Scientist: How does the starting design sit on its target, an M50 family metallopeptidase from Saccharopolyspora?

The target sequence is MSHYDPSNTDLDPDLLRIAAHEAGHAIVGVLNGGEVHEIKIYPASEGYAGVTRIKFADELLNELLIGLCAGHEAETLWSMRHLGYSRSKAFRSTKDGCHTDMALVRKYRRRDDNALTETAARGRAHSLLIQHWPRVERLTDRLACARRLTTAGV

The starting minibinder, of 66 residues, is AIYPFLVPFRLNGKEKYAALAFEDEAYYEELDRKLSKSGTAEELIEVIEEFKKENPDVITISFFDR

Here is the predicted structure of the unmutated complex.
């Protein structure tokens, strides 16, 4: 049993997983000096869409890269802890949801020869998520319920 | 300043919508005002697609359903 396991989660697992994606962006972003303005979940005809609005100063490029990786890394960790998946299964089952995040990572890495590699940025995101997981889980649950949180709620 | 604006949407494990990144605060604020009125992912996409037509230098990544 994980150290966070709310017995009252009757919410759709897909909603919670998408909320974990956005919570990962937001928590890792804040820890790395980003300014989170809003996280929001939109209903869609066949699921959900999530948005994290976050600002990084120009000199925080590596911190941005880490934050971009944190969505998929948070979904992976959420799936491991709440669905019982192995890391390999959790990573593959959520891989399609990070294509746009990872395209931005590739784009912004090109701006600086000293930018983190994708592997390094993912490792840093994973470490931060493990270290702060209770906060990520609480934000996940709050976002899934409220559907929209601003800076004060993060 | 870099304003990543991430809009993932899942349909059977496939992402259908764009992620946006802004380097100009005026573009970010303009789009933010339009998006604040969106209530569904479909409305969000309409706003994003119109914005892309008006601002072709904004970085967007879109996927189509296969």
């Amino acid at each position: 049993m994980s150290h966070y396991d709310p017995s009252n989660t009757d919410l759709d697992p897909d909603l919670l997983r998408i909320a974990a994606h956005e919570a990962g962006h937001a928590i890792v972003g804040v820890l790395n000096g980003g300014e989170v303005h809003e996280i929001k979940i939109y209903p869609a005809s066949e699921g959900y869409a999530g948005v994290t609005r976050i600002k990084f100063a120009d000199e925080l490029l590596n911190e941005l890269l880490i934050g971009l990786c944190a969505g998929h890394e948070a979904e992976t960790l959420w799936s491991m802890r709440h669905l019982g998946y192995s890391r390999s299964k959790a990573f593959r089952s959520t891989k399609d949801g990070c294509h746009t995040d990872m395209a931005l990572v590739r784009k912004y890495r090109r701006r600086d020869d000293n930018a983190l590699t994708e592997t390094a940025a993912r490792g840093r995101a994973h470490s931060l998520l493990i270290q702060h997981w209770p906060r990520v889980e609480r934000l996940t649950d709050r976002l899934a319920c409220a559907r929209r949180l601003t800076t004060a709620g993060v | 300043a870099i304003y990543p604006f991430l809009v993932p949407f899942r349909l059977n494990g496939k992402e259908k919508y764009a992620a946006l990144a802004f380097e100009d605060e005026a573009y970010y604020e303009e789009l933010d005002r339009k998006l604040s009125k969106s209530g569904t992912a479909e409305e969000l996409i309409e706003v994003i697609e119109e914005f892309k037509k008006e601002n072709p230098d904004v970085i967007t990544i879109s996927f189509f359903d296969r």

Colleague: The binder's first strand runs along a target strand, pairing backbones at the target's Tyr48, Gly50 and Phe56. Its second strand rests on the target helix bearing Thr100, Leu104 and Tyr108, while its helices reach the target's Arg53 and the stretch from Tyr42 to Ser45. All the structures and binding outcomes here are predictions, with no affinity measurements behind them.

Scientist: What does Ile2Leu do, at the beginning of the binder's first strand?

Colleague: It is predicted to destabilize the complex. Ile2 packs against the target's Leu64 and Tyr108 and pairs with the backbone of Phe56. With leucine, the binder cannot be placed reliably. Isoleucine's branching near the backbone may suit the strand better.

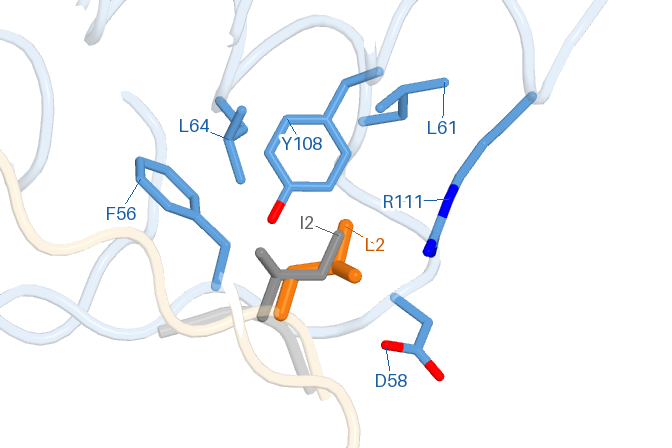
Ile2Leu near the target's Phe56, Leu64 and Tyr108, with the old side chain gray, the new one orange and target residues blue. In every panel, a dashed line is a polar contact in that particular model; the description keeps to bonds found in a majority of the models.

Scientist: And Phe9Tyr, farther along that strand?

Colleague: Predicted binding is weaker. Phe9 lies against the target's Gly47, Tyr48 and Ala49. Tyrosine adds only a hydroxyl, but the mutant's position is too uncertain to say what that group disturbs.

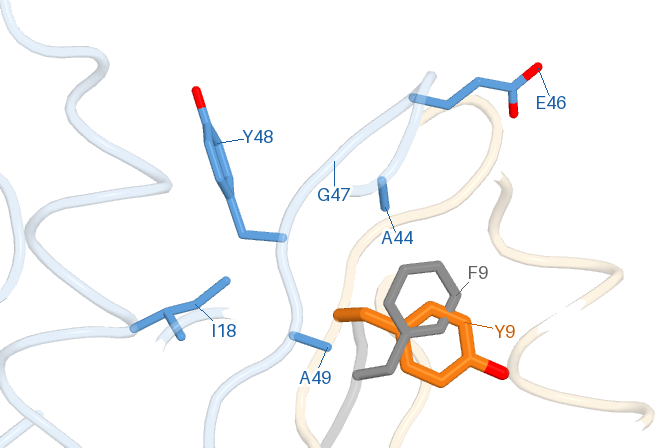
Phe9Tyr beside the target's Gly47, Tyr48 and Ala49.

Scientist: What about Ala1Gly, at the binder's tip?

Colleague: That is predicted to be harmful. Ala1 touches the target's Lys55, and its backbone hydrogen-bonds to Asp58. Glycine removes the methyl and could loosen the terminus, though no dependable arrangement emerges to check this.

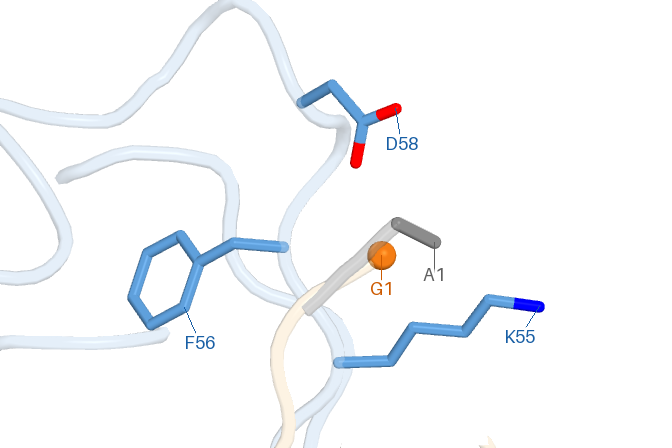
Ala1Gly with the target's Lys55, Phe56 and Asp58.

Scientist: How does Glu23Leu fare, in the loop after the binder's second strand?

Colleague: It is predicted to destabilize the complex. Glu23 hydrogen-bonds to the target's Tyr108 and forms a salt bridge with Arg111. Leucine's side chain can do neither, a plausible cause, although this mutant's placement is also unresolved.

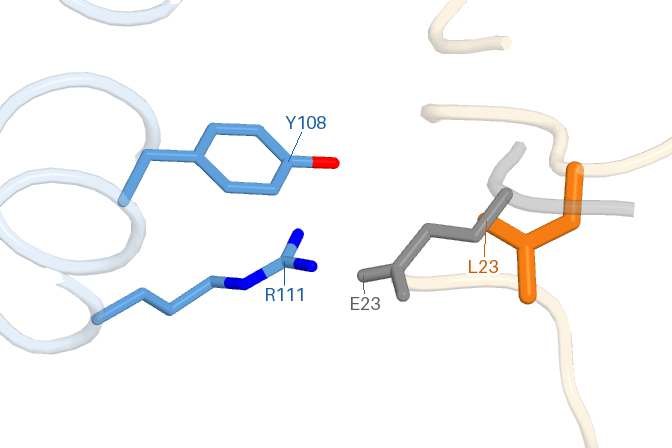
Glu23Leu near the target's Tyr108 and Arg111.

Scientist: And Thr40Asp, just before the binder's second helix?

Colleague: Predicted binding weakens. Thr40 only grazes the target's Tyr42 and Pro43, and the aspartate version has no trustworthy binding geometry, so the contacts offer no explanation. The starting sequence remains the working design.

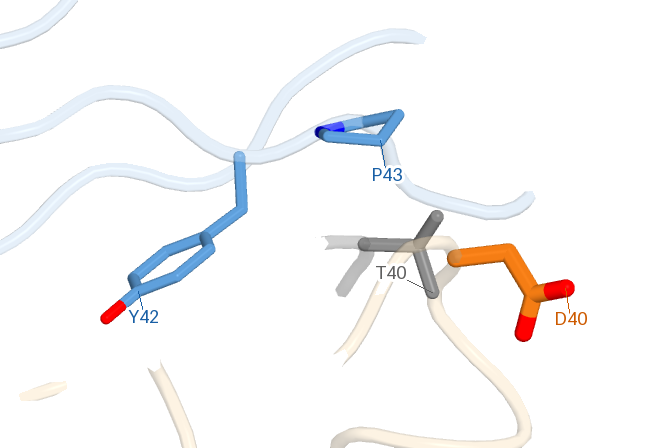
Thr40Asp beside the target's Tyr42 and Pro43.

Scientist: What happens with Pro8Tyr, in the binder's first strand?

Colleague: Predicted binding is much stronger, and this becomes the working design. Pro8 offers just a backbone hydrogen bond to the target's Gly50. Tyrosine keeps it, packs against Ile18, His21, Glu75 and Gly97, and hydrogen-bonds to Glu75. The binder's Pro4 and Leu6 also gain backbone pairing with the target's Ile54 and Thr52. The ring probably fills a vacant pocket, while removing proline lets the strand pair more regularly.

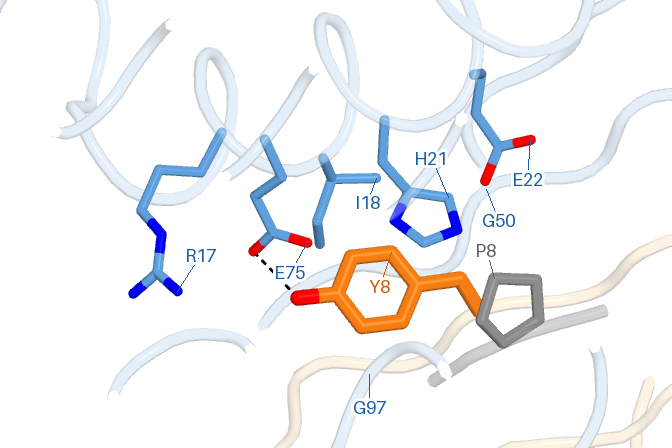
Pro8Tyr among the target's Ile18, His21, Gly50, Glu75 and Gly97.

Scientist: With Tyr8 in place, what does Leu6Phe do nearby?

Colleague: It is predicted to be harmful. Leu6 packs against the target's His25 and Leu68. Phenylalanine retains these and adds side-chain contact with Thr52 and Ile54, but the binder's Ile61 loses the target's Thr100. The larger ring may unsettle the surrounding fit despite touching more.

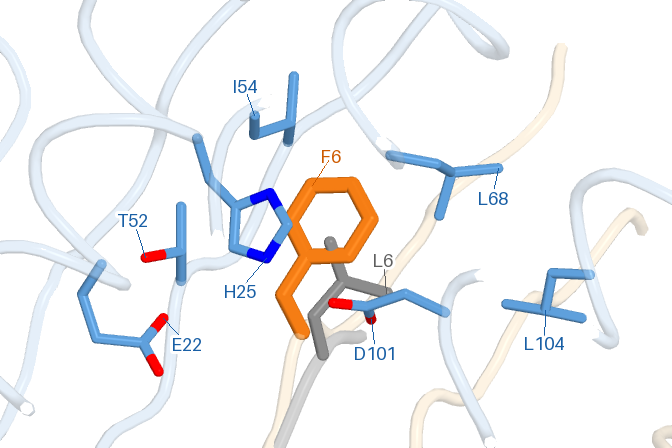
Leu6Phe with the target's His25, Thr52, Ile54 and Leu68.

Scientist: And Phe5Asp, next door?

Colleague: The complex is predicted to be less stable. In the working design, Phe5 covers the target's Val51 and Arg53. Aspartate touches only Arg53, without forming a salt bridge, and the binder's Pro4 loses its backbone bond to the target's Ile54. Aspartate is a poor strand former, which may explain the frayed pairing.

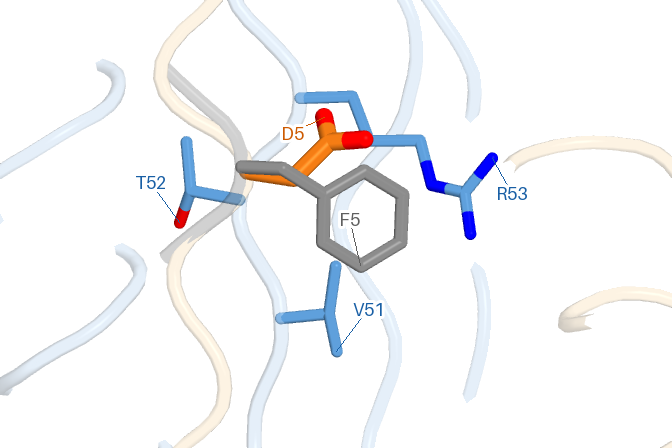
Phe5Asp beside the target's Val51, Thr52 and Arg53.

Scientist: What about Glu42Asp, in the binder's second helix?

Colleague: Predicted binding is weaker. Glu42 rests on the target's Ala44 and hydrogen-bonds to Ser45, including its backbone. Aspartate holds no consistent contact with the target. It has the same charge but is one carbon shorter, so reach seems to matter.

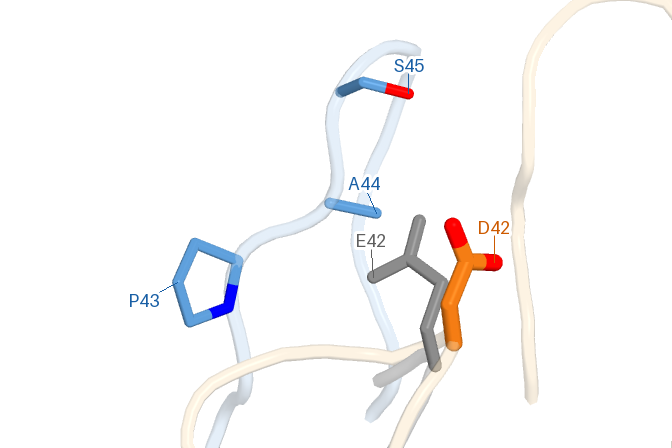
Glu42Asp near the target's Pro43, Ala44 and Ser45.

Scientist: How does Ala19Ile do, in the binder's second strand?

Colleague: That replacement is predicted to destabilize the complex. Both residues pack against the target's Thr100 and Leu104, so the extra bulk finds no new partner, and the binder's Glu23 loses its hydrogen bond to the target's Tyr108. Isoleucine may hold the strand too far from the helix.

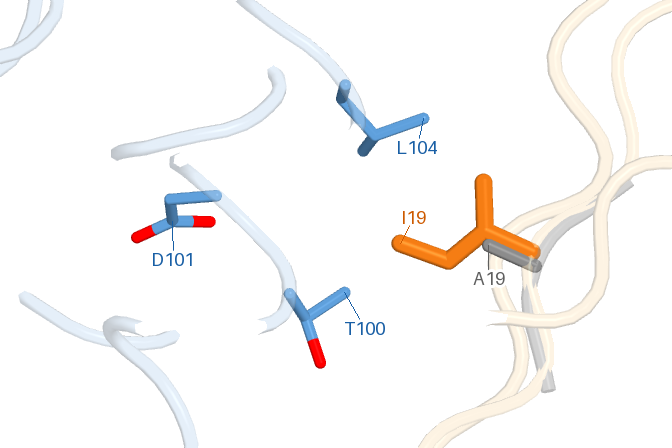
Ala19Ile facing the target's Thr100, Asp101 and Leu104.

Scientist: Returning to binder position 8, what about Tyr8Arg?

Colleague: It is predicted to be harmful. Arginine forms a salt bridge with the target's Glu75 and hydrogen-bonds to His21, but gives up tyrosine's packing on Ile18 and Gly97 and brings positive charge close to the target's Arg17. The binder's Asn12 also loses its backbone bond to the target's Glu46. The pocket appears to prefer a neutral ring with a polar tip.

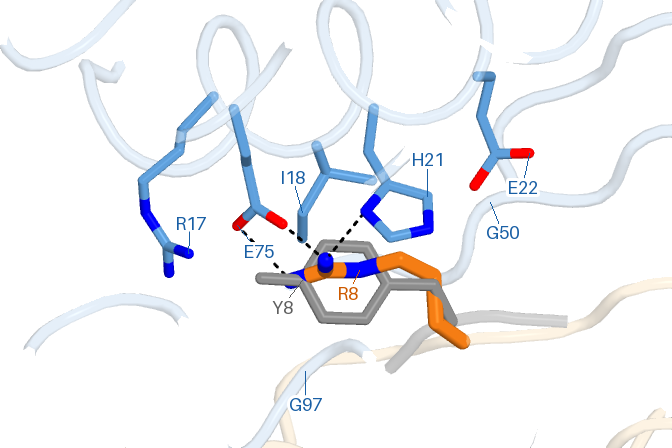
Tyr8Arg among the target's Arg17, Ile18, His21, Glu75 and Gly97.

Scientist: And Leu6Arg, in the same strand?

Colleague: Predicted binding is far weaker. The binder shifts, with Arg6 leaving leucine's site by the target's His25 and Leu68 for His21, Gly50 and Glu75, where Tyr8 normally sits. The binder's Ala1 and Ile2 lose their backbone bonds to the target's Asp58 and Phe56. The strand seems to slip out of register to give the charge a partner.

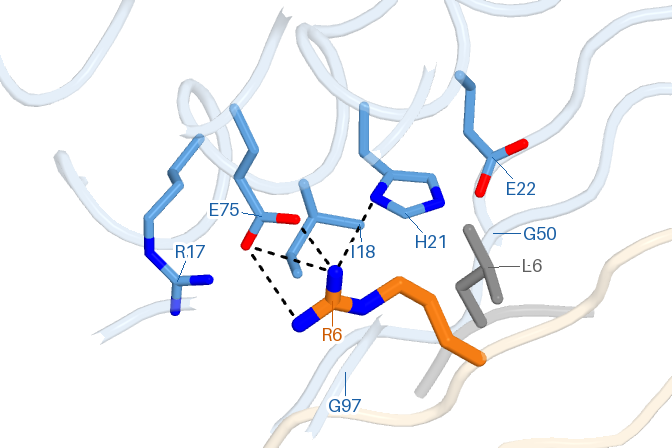
Leu6Arg near the target's His21, Gly50 and Glu75, with the old binder laid onto the new pose.

Scientist: What does Ala1Met do at the binder's terminus?

Colleague: It is predicted to destabilize the complex. Methionine keeps alanine's contacts with the target's Lys55 and Asp58 and adds packing on Phe56 and Ala57. Those contacts don't account for the outcome, and the working design keeps Ala1.

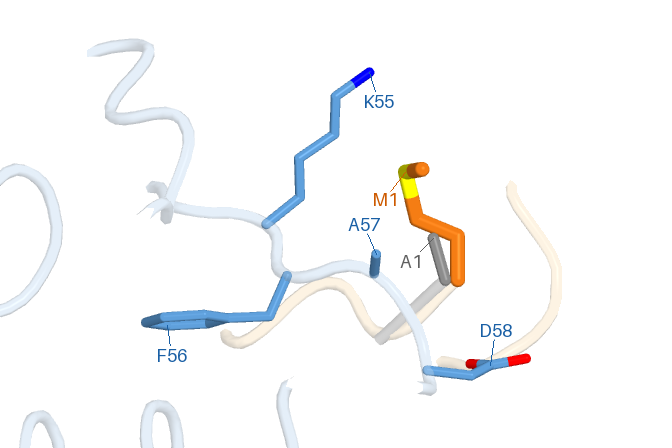
Ala1Met with the target's Lys55, Phe56, Ala57 and Asp58.

Scientist: And Phe5Ile, in the binder's first strand?

Colleague: This one is predicted to be helpful and is carried forward. Isoleucine stays on the target's Arg53 but loses Val51, and the binder's Pro4 loses the target's Leu64, so added contact is not the reason. Isoleucine's strong preference for strands may be, which also fits the weaker prediction for aspartate.

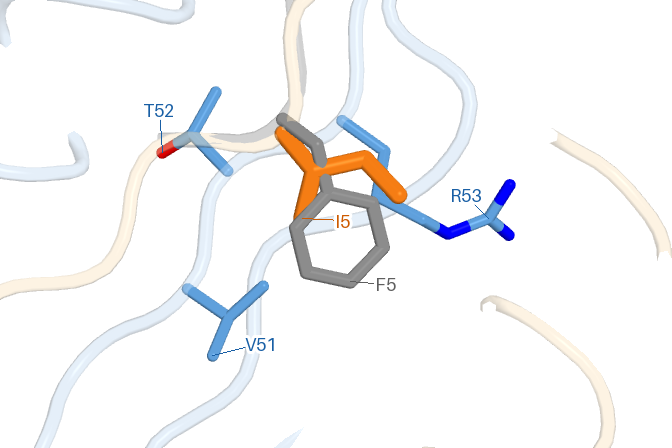
Phe5Ile beside the target's Val51, Thr52 and Arg53.

Scientist: On that background, what about the neighboring Pro4Val?

Colleague: Predicted binding is stronger, so Val4 joins the working design. It preserves proline's backbone hydrogen bond with the target's Ile54 and adds packing against that residue. Valine probably helps both as a hydrophobic partner and as a residue that readily adopts an extended backbone.

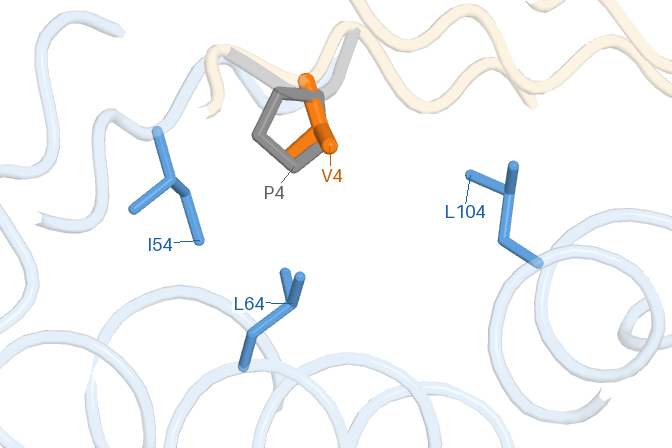
Pro4Val near the target's Ile54, Leu64 and Leu104.

Scientist: How does Tyr17Asn fare, in the binder's second strand?

Colleague: It is predicted to stabilize the complex and is kept. Tyr17 lies against the target's Asp96, Gly97 and Thr100. Asparagine still packs on Gly97 and Thr100, and now hydrogen-bonds to the backbone of Asp96, His99 and Thr100 and to the Thr100 side chain. A compact amide seems well matched to these polar groups. The binder's Glu15 also gains a salt bridge with the target's Arg17, although Glu23 loses its hydrogen bond to the target's Tyr108.

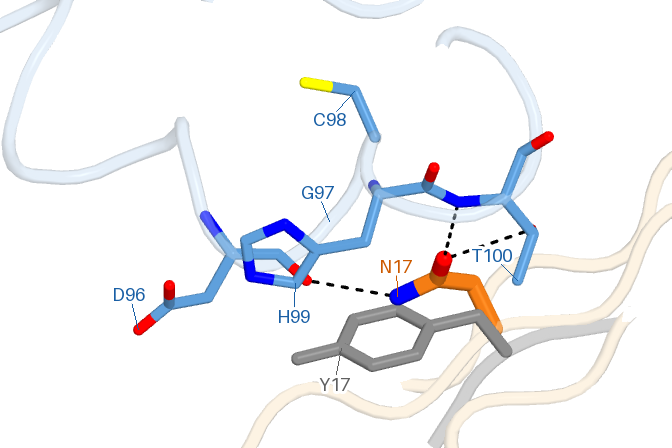
Tyr17Asn against the target's Asp96, Gly97, His99 and Thr100.

Scientist: What about Leu44Phe, in the binder's second helix?

Colleague: That is predicted to destabilize the complex substantially. Like leucine, phenylalanine packs on the target's Tyr42, and it also reaches Val51. But the binder's Val4, Arg10 and Leu11 lose packing on the target's Leu64, Asp14 and Gly47, respectively. The ring may act as a wedge that disturbs both ends of the first strand.

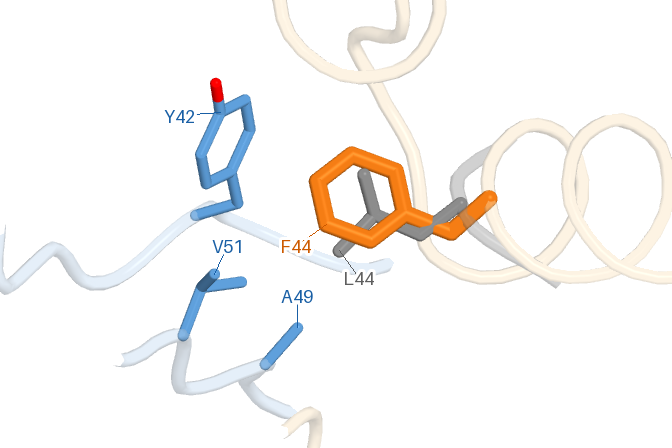
Leu44Phe with the target's Tyr42, Ala49 and Val51.

Scientist: And Ser38Leu, in the loop between the binder's helices?

Colleague: It is predicted to be harmless, with binding about the same. Serine and leucine each only brush the target's Tyr42, so the added hydrophobic surface apparently has little to cover. The working design retains Ser38.

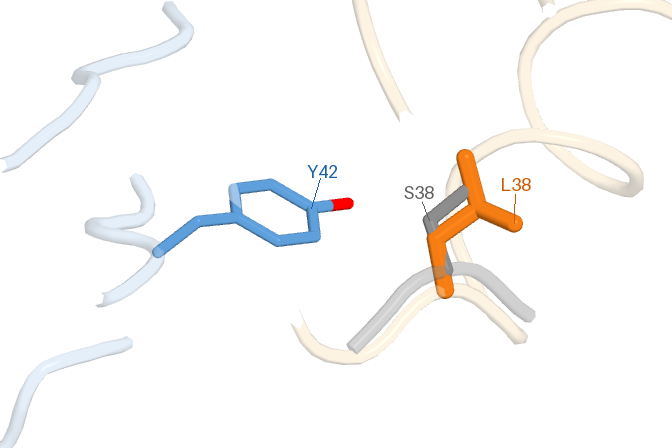
Ser38Leu near the target's Tyr42.

Scientist: What does Ala19Gly do, back in the binder's second strand?

Colleague: Predicted binding is weaker. Glycine makes a backbone hydrogen bond to the target's Thr100 but loses alanine's packing on Thr100 and Leu104. The binder's Ala18 loses its own bond to Thr100, and its Ala21 loses Leu104. Taken with the isoleucine mutant, this suggests a methyl is about the size that fits.

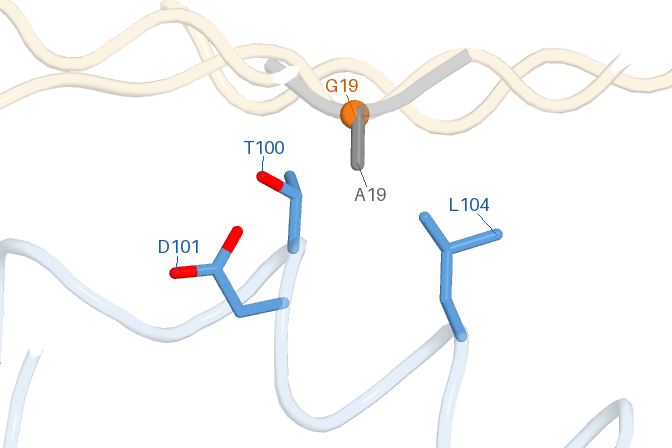
Ala19Gly facing the target's Thr100, Asp101 and Leu104.

Scientist: Which design comes out best overall?

Colleague: The one carrying Pro4Val/Phe5Ile/Pro8Tyr/Tyr17Asn. Its predicted binding is far stronger than that of the starting design, and its interface is modelled with confidence.

Its sequence is AIYVILVYFRLNGKEKNAALAFEDEAYYEELDRKLSKSGTAEELIEVIEEFKKENPDVITISFFDR

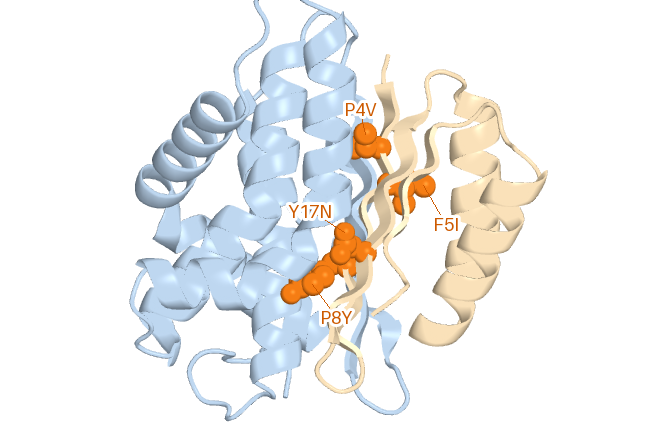
The whole final complex, with the target pale blue, the binder pale orange and side chains that differ from the start as orange spheres.

Scientist: So what does this target want from a binder?

Colleague: The predictions favor a well-paired strand along the target's Tyr48 to Phe56. That means valine at binder position 4 and isoleucine at 5, leucine at 6 against the target's His25 and Leu68, and above all tyrosine at 8, reaching between the target's Ile18, His21 and Gly97 to Glu75.

On the second strand, they favor asparagine at 17 for the backbone around the target's Thr100, and alanine at 19 against its Leu104. In the second helix, they favor glutamate at 42, long enough to reach the target's Ser45, and leucine at 44 against its Tyr42. The binder's Ala1, Ile2, Phe9, Glu23 and Thr40 also look worth keeping, though the reasons are less certain.

They disfavor proline at binder positions 4 and 8, aspartate at 5, arginine at 6 or 8, glycine at 19, and extra bulk at 6, 19 or 44. A larger side chain can touch more of this target and still weaken predicted binding, apparently by disturbing the fit elsewhere.